# Design review of a nanobody against a Luteipulveratus DUF4232 protein

The nanobody covered a surface of strands and adjoining loops on its target, a DUF4232 domain-containing protein from Luteipulveratus. The patch combined exposed backbone with nonpolar, polar and charged side chains.

Target sequence, possibly one domain of the protein: MGYREMVITATNVGPVRCTLTGHATLALADENGGAIKGQQLPRVPMMDDKLVAAERHRLAPGKSAQVYLAWRGESAIAGLPQVKSLRMIATKGSALAPVTLTAHSLPIDIVQGSTFAISGWRAVPERH

Starting nanobody: QVQLQESGGGLVQAGGSLRLSCAASGSSISLYSVTWYRQAPGKQREWVATMFISGSTSYASSVEGRFTLSRDNAKNTVYLQMNSLKPEDTAVYYCNLNSILEDYWGQGTQVTVSS

Predicted starting complex, target first:
Amino acid sequence: MGYREMVITATNVGPVRCTLTGHATLALADENGGAIKGQQLPRVPMMDDKLVAAERHRLAPGKSAQVYLAWRGESAIAGLPQVKSLRMIATKGSALAPVTLTAHSLPIDIVQGSTFAISGWRAVPERH
Amino acid sequence: QVQLQESGGGLVQAGGSLRLSCAASGSSISLYSVTWYRQAPGKQREWVATMFISGSTSYASSVEGRFTLSRDNAKNTVYLQMNSLKPEDTAVYYCNLNSILEDYWGQGTQVTVSS
Repeated sequence: MGYREMVITATNVGPVRCTLTGHATLALADENGGAIKGQQLPRVPMMDDKLVAAERHRLAPGKSAQVYLAWRGESAIAGLPQVKSLRMIATKGSALAPVTLTAHSLPIDIVQGSTFAISGWRAVPERH
Repeated sequence: QVQLQESGGGLVQAGGSLRLSCAASGSSISLYSVTWYRQAPGKQREWVATMFISGSTSYASSVEGRFTLSRDNAKNTVYLQMNSLKPEDTAVYYCNLNSILEDYWGQGTQVTVSS
């Protein structure tokens, strides 16, 4: 019952089409800015991630793509510093940029030595 | 089902060495991130070191340069070589095998470093 996930959305705010490929790279930090190092997996087991591994996502201006961050919440390691901020390299060659966390985001109880996964980039589902 | 058995703890004088073992059964240890944590009485659990699935390692600053992780896939075992031990290293050491869907813990092995 400890499986958790969140969605990270990237939006092309520029005037030209851009391309996202592969898996994003995350940098995780605790409340003091200390790096939290865990096992990053390129595949989310609760999703059929096989088809996304090598796909290219061309985003027109104003369009978005998303990735899933998945991890296992661990009460047995309570008391260890937990993730309080995230930064991301969206695709090879991109700058490391902060990920905005909202008040309704789940606690990201990833600690040193935890395993987490990030999916390949995928289209934002249409609503309804 | 995966089971873990830690061993190799004991009493040692400051400056001495111990090698802890974390032996797994029921699955290949190479499929998991393997982490050692330690806990002294009345203190919070502390991260010690992790061997990632790739075989790369990361260490807490308090042990870096003194402790070394290694893995023997034929014996399905991860080792923590602890050199230049200090009284501050006294704790119960726990081995953890971790994946996104699974989490396994050993029973712990006591390490006591006397001055």

Residues are numbered sequentially along each chain, without an antibody numbering scheme. All structures and effects on binding described here were computed, not measured.

In the starting model, the binder's CDR1 and CDR2 lay against target Gln39 and Gly113, while its framework covered target Ile77, Leu80 and Gln112. CDR3 reached a nonpolar patch around target Pro45, Trp71 and Phe116. Each round mutated the parent sequence, meaning the best design up to that point.

## Round 1: Ile100 to Val and Asp103 to Arg

Introducing Ile100 to Val and Asp103 to Arg into CDR3 raised the predicted affinity. Asp103 had sat near target Glu74, another negative charge, whereas Arg103 rested against Glu74 and hydrogen-bonded to the backbone of target Arg72. Val100 stayed on the nonpolar patch, giving up target Trp71 but adding Thr115, Ala117 and a backbone hydrogen bond with Arg72.

Relief of charge repulsion probably helped, although neither mutation was tested alone. Both were carried forward.

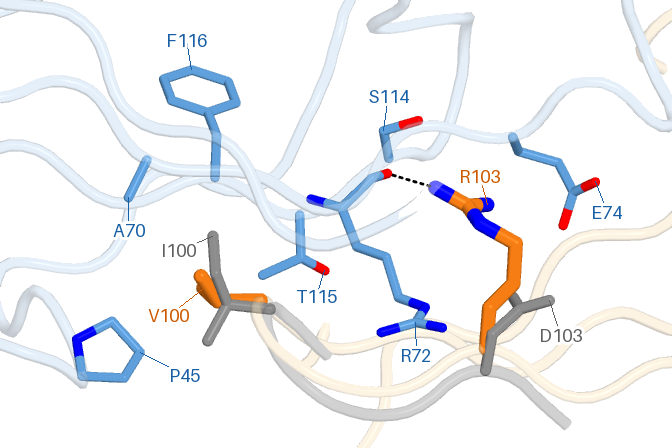
Ile100 to Val and Asp103 to Arg near target Pro45, Arg72, Glu74 and Phe116, with old side chains gray, new ones orange and target residues blue. Only one of the repeated predictions is pictured each time, with dashes for its possible hydrogen bonds; a bond that most other predictions lack is treated as absent in the text.

## Round 2: Asn98 to Arg

For Asn98 to Arg in CDR3, the computed change in binding was a large decrease. Asn98 had hydrogen-bonded to the backbone of target Gly113 and to the backbone and side chain of Thr115. Arg98 kept only the contact with target Ser114, suggesting that in this setting a long side chain could not replace the compact amide. The parent sequence was retained.

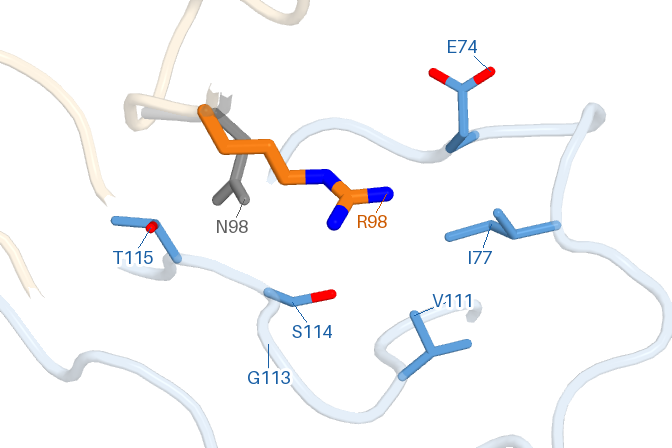
Asn98 to Arg beside target Gly113, Ser114 and Thr115.

## Round 3: Asn98 to Gln and Arg103 to Tyr

The binder was changed by Asn98 to Gln and Arg103 to Tyr. What followed was a severe impairment of predicted binding. Gln98, longer than asparagine by a methylene, still bonded to the backbone of target Thr115 but lost the position's other hydrogen bonds. Tyr103 preserved the bond to the backbone of target Arg72, yet offered Glu74 no positive charge, and binder Val100 lost its own bond to Arg72. Either mutation could have been responsible, and neither was kept.

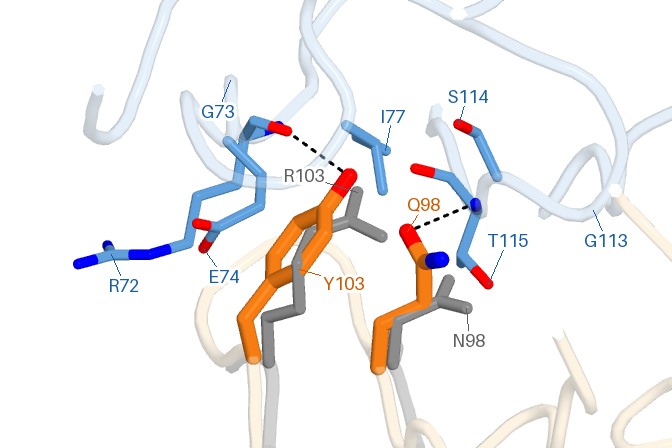
Asn98 to Gln and Arg103 to Tyr with target Arg72, Glu74, Gly113 and Thr115.

## Round 4: Phe52 to Lys

Introducing Phe52 to Lys into CDR2 left the modelled affinity about the same. The ring had lain across target Lys37, Gly38 and Gln39, while lysine touched only Gln39. The ring's wider coverage therefore seemed dispensable, but with no clear gain the parent sequence stood.

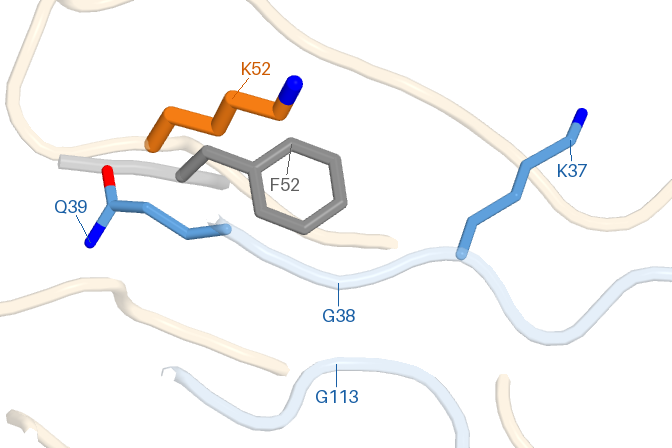
Phe52 to Lys next to target Lys37, Gly38 and Gln39.

## Round 5: Arg103 to Glu

The predicted effect of Arg103 to Glu was a large decrease in binding. Glu103 formed a salt bridge with target Arg72, but the contact with Glu74 disappeared, as did the hydrogen bonds from binder positions 100 and 103 to the Arg72 backbone. The new ion pair apparently could not offset those losses and the return of an acid near target Glu74. Arg103 stayed.

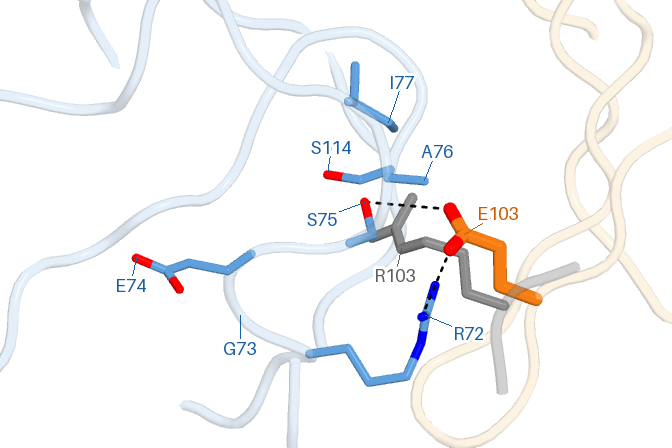
Arg103 to Glu alongside target Arg72, Gly73 and Glu74.

## Round 6: Phe52 to Ile

CDR2 was changed by Phe52 to Ile, and computed binding improved. Ile52 touched only target Gln39. Nearby, binder Ser33 settled against Gln39 and Thr35 against target Gly113, although Ser33 and Asn98 lost some hydrogen bonding to target Thr115.

Lysine had also kept only Gln39, without benefit, so the branched, nonpolar shape may have allowed a closer local fit. Ile52 entered the parent sequence.

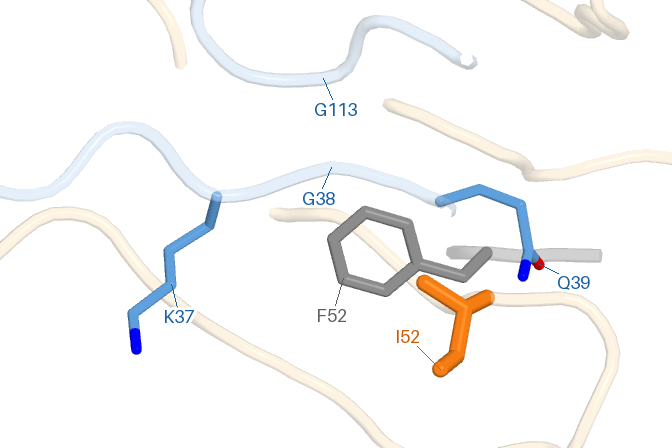
Phe52 to Ile with target Lys37, Gly38, Gln39 and Gly113.

## Round 7: Ile52 to Tyr, Ser99 to Asp, Val100 to Ile and Arg103 to Asp

Introducing Ile52 to Tyr, Ser99 to Asp, Val100 to Ile and Arg103 to Asp sharply lowered the predicted affinity. The variant could not be placed reliably on the target, so its contacts were unknown. In the parent sequence, Ile52 had met target Gln39, Ser99 had grazed Thr115, Val100 had covered Pro45 and Phe116, and Arg103 had lain against Glu74. A more acidic CDR3 was one plausible cause, and the whole set was dropped.

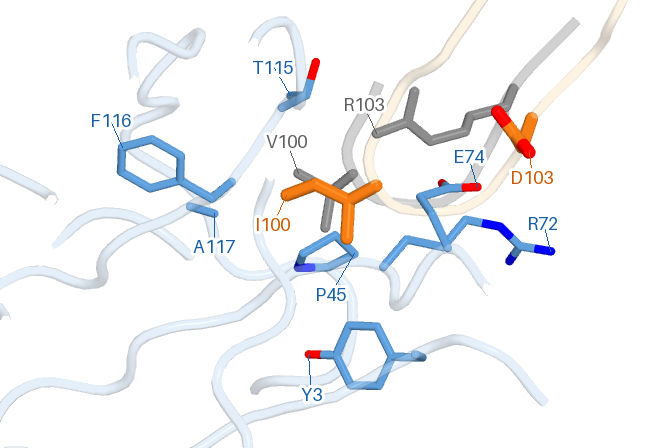
Val100 to Ile and Arg103 to Asp near target Pro45, Arg72, Glu74 and Phe116.

## Round 8: Ser33 to Thr, Thr35 to Asn, Asn98 to Arg and Ser99 to Thr

For Ser33 to Thr, Thr35 to Asn, Asn98 to Arg and Ser99 to Thr together, the modelled change in binding was an increase. In CDR1, Thr33 stayed on target Gln39 and added a hydrogen bond to Thr115, while Asn35 preserved the bond to the backbone of target Gly113. In CDR3, Arg98 exchanged asparagine's bonds to target Gly113 and Thr115 for a bond to the Arg72 backbone. Thr99, like serine, only brushed Thr115.

Arg98 had been very costly alone in round 2, where it made no such bond. Its new partner, with Thr33 taking over at target Thr115, may explain the difference, but no single mutation could be credited. All four were carried forward.

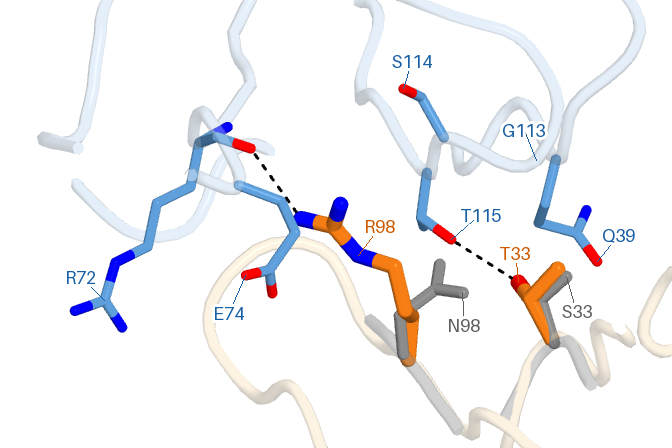
Asn98 to Arg and Ser33 to Thr among target Gln39, Arg72, Gly113 and Thr115.

## Round 9: Asn35 to Ser, Ser58 to Glu, Arg98 to Met and Val100 to Thr

The binder received Asn35 to Ser, Ser58 to Glu, Arg98 to Met and Val100 to Thr. A large loss of predicted binding followed, and no dependable model of the complex emerged. Previously, Asn35 and Arg98 had bonded to the target backbone at Gly113 and Arg72, Ser58 in CDR2 had touched target Lys37, and Val100 had occupied the nonpolar patch. Hydrogen bonding and hydrophobic burial could both have suffered. The parent sequence was unchanged.

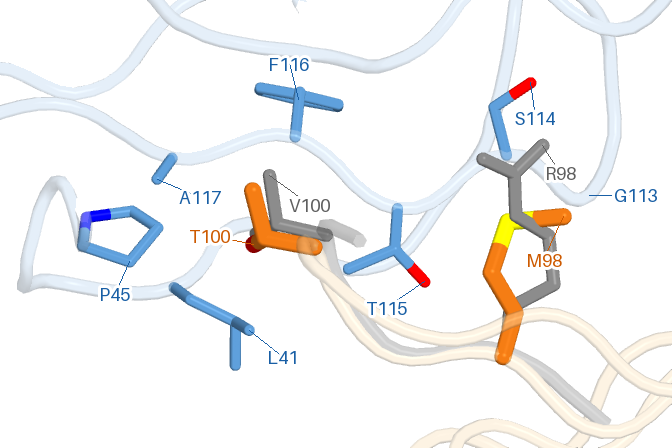
Val100 to Thr and Arg98 to Met near target Pro45, Gly113, Thr115 and Phe116.

## Round 10: Ile52 to Leu and Arg103 to Asp

Introducing Ile52 to Leu and Arg103 to Asp lowered the expected affinity. Leu52 maintained the contact with target Gln39. Arg103, despite lying near the positive target Arg72, had formed a salt bridge with Glu74 and a hydrogen bond to the Gly73 backbone. Asp103 replaced these with a like charge beside Glu74, and binder Trp105 also lost its hold on that residue. The contacts pointed to position 103 without isolating it, and neither mutation was adopted.

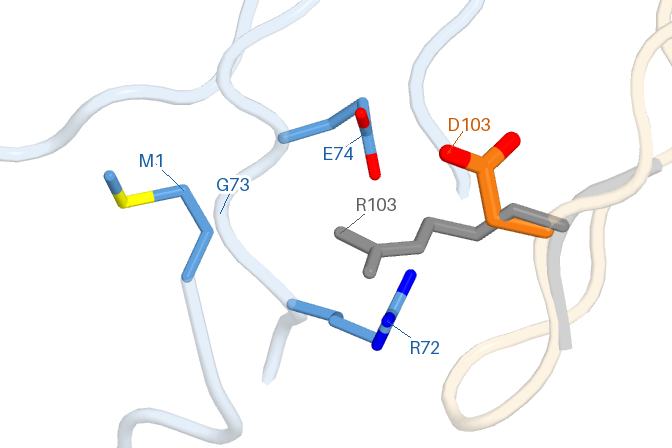
Arg103 to Asp beside target Arg72, Gly73 and Glu74.

## Round 11: Ile53 to Phe and Val100 to Thr

The computed result of Ile53 to Phe with Val100 to Thr was a large decrease in binding. In CDR2, Phe53 kept the backbone hydrogen bond to target Gln39 and also reached Leu41. Thr100 held target Pro45 but lost Trp71 and Phe116. Threonine resembles valine with a hydroxyl in place of a methyl, so polarity on the nonpolar patch seemed the likelier cause. Both mutations were discarded.

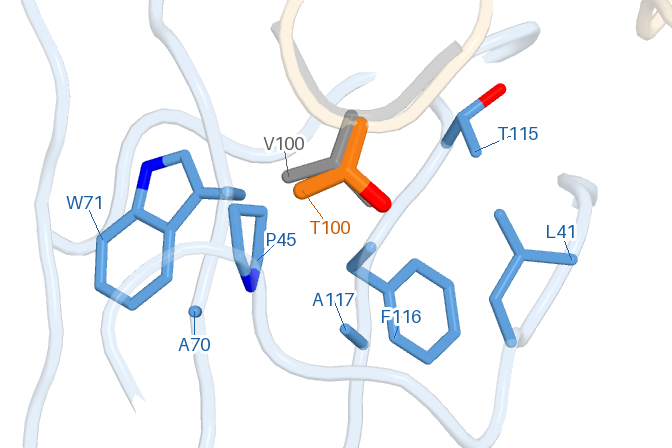
Val100 to Thr with target Pro45, Trp71 and Phe116.

## Round 12: Val100 to Tyr and Leu101 to Glu

CDR3 was changed by Val100 to Tyr and Leu101 to Glu, and modelled binding was greatly impaired. Tyr100 spread over target residues including Leu41, Ala70 and Ala117 and bonded to the Trp71 backbone, but left Pro45 and Phe116. Glu101 traded leucine's contacts with target Tyr3 and Pro45 for a salt bridge with Arg72. Binder Thr33 also came away from target Gln39 and Thr115. The new polar contacts seemed a poor exchange for the nonpolar fit, and the parent sequence remained.

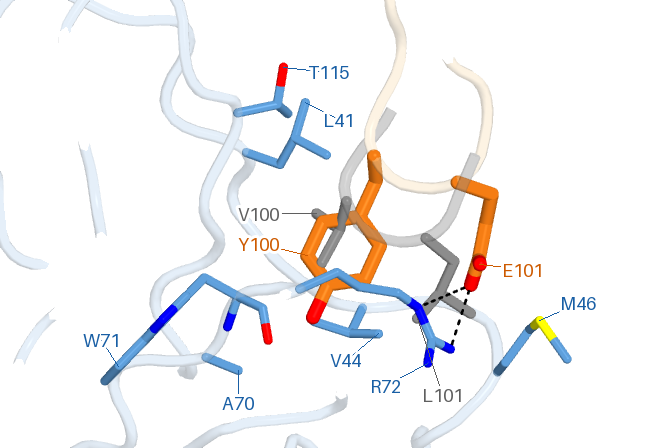
Val100 to Tyr and Leu101 to Glu among target Leu41, Ala70, Trp71 and Arg72.

## Round 13: Leu101 to Phe

Introducing Leu101 to Phe reduced the predicted affinity. Phe101 kept leucine's contacts with target Tyr3 and Pro45 and its backbone hydrogen bond to Arg72, and added Met46. The contacts did not explain the decline. Leu101 was retained.

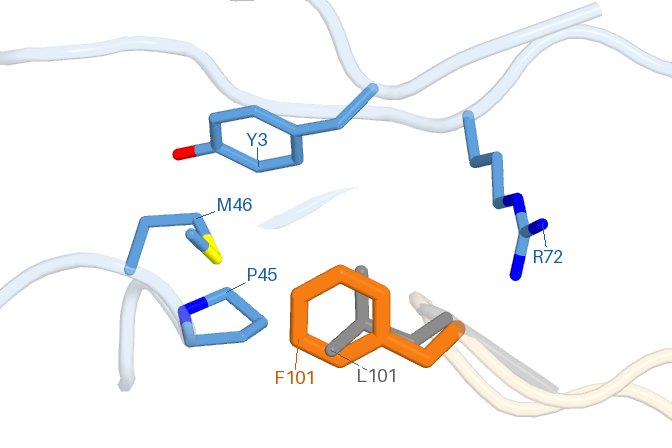
Leu101 to Phe near target Tyr3, Pro45, Met46 and Arg72.

## Round 14: Thr33 to Val, Asn35 to Tyr, Ile52 to Arg and Thr99 to Ile

For Thr33 to Val, Asn35 to Tyr, Ile52 to Arg and Thr99 to Ile, the predicted change in binding was a steep decrease. The binder's position was too uncertain for contacts to be read. Val33 lacked a hydroxyl to offer target Thr115, Tyr35 may have crowded target Gly113, and Arg52 added charge where isoleucine had met target Gln39. Thr99 had made little contact. These effects could not be separated, and nothing was carried forward.

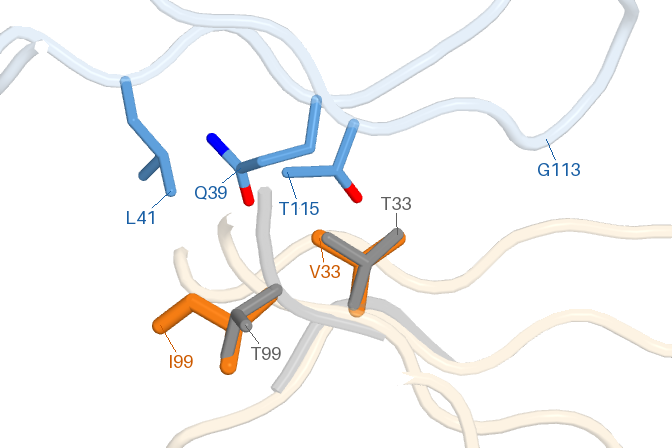
Thr33 to Val and Thr99 to Ile, overlaid on the parent sequence's pose, with target Gln39, Leu41, Gly113 and Thr115.

## Round 15: Leu101 to Trp

The binder was changed by Leu101 to Trp, and weaker computed binding followed. Trp101 still touched target Tyr3 and Pro45 and kept the backbone bond to Arg72, against which it now also rested. As with phenylalanine, no lost contact accounted for the result, though a rigid ring may have fitted less comfortably than leucine. The mutation was not kept.

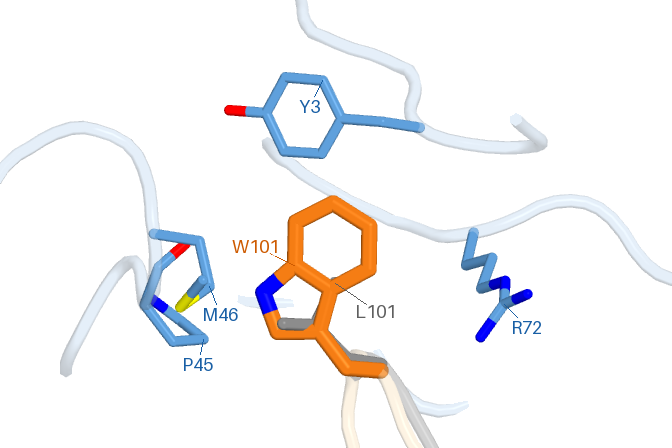
Leu101 to Trp near target Tyr3, Pro45, Met46 and Arg72.

## The final design

The best design came from round 8: QVQLQESGGGLVQAGGSLRLSCAASGSSISLYTVNWYRQAPGKQREWVATMIISGSTSYASSVEGRFTLSRDNAKNTVYLQMNSLKPEDTAVYYCNLRTVLERYWGQGTQVTVSS

It carried Ser33 to Thr, Thr35 to Asn, Phe52 to Ile, Asn98 to Arg, Ser99 to Thr, Ile100 to Val and Asp103 to Arg. Its interface was modelled with confidence, and its predicted binding was far better than the starting nanobody's.

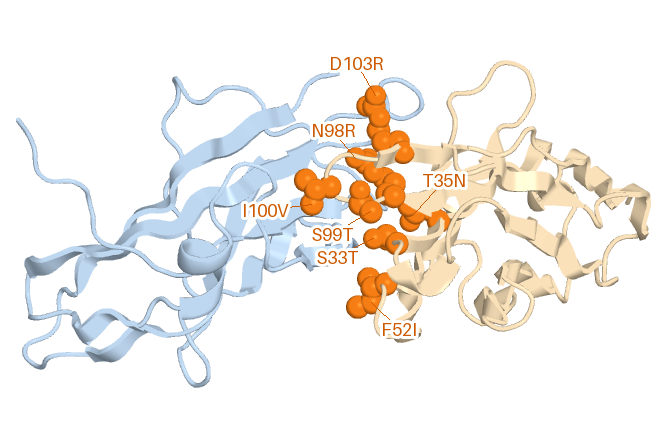
The final complex, with the target pale blue, the binder pale orange and side chains that differ from the start as orange spheres.

## What the target wanted from a binder

In CDR3, the predictions favored modest aliphatic side chains: Val100 against target Pro45, Trp71 and Phe116, and Leu101 against Tyr3 and Pro45. They also favored Arg103 beside target Glu74. Position 98 did best with asparagine bonded to target Gly113 and Thr115, or with arginine bonded to the Arg72 backbone, a benefit seen only alongside the other round 8 mutations.

Elsewhere, the preferred designs had small polar residues at binder positions 33 and 35, facing target Thr115 and Gly113, and isoleucines at 52 and 53 over Gln39. Framework Tyr37, Trp47 and Trp105 covered the target loops around Ile77 and Gln112 but were never varied.

The predictions disfavored an acid at binder position 103 and aromatic rings at 101. Threonine or tyrosine at 100 also fared poorly, though both were tried only in combinations. Salt bridges to target Arg72 did not rescue designs that gave up backbone hydrogen bonds or nonpolar contacts.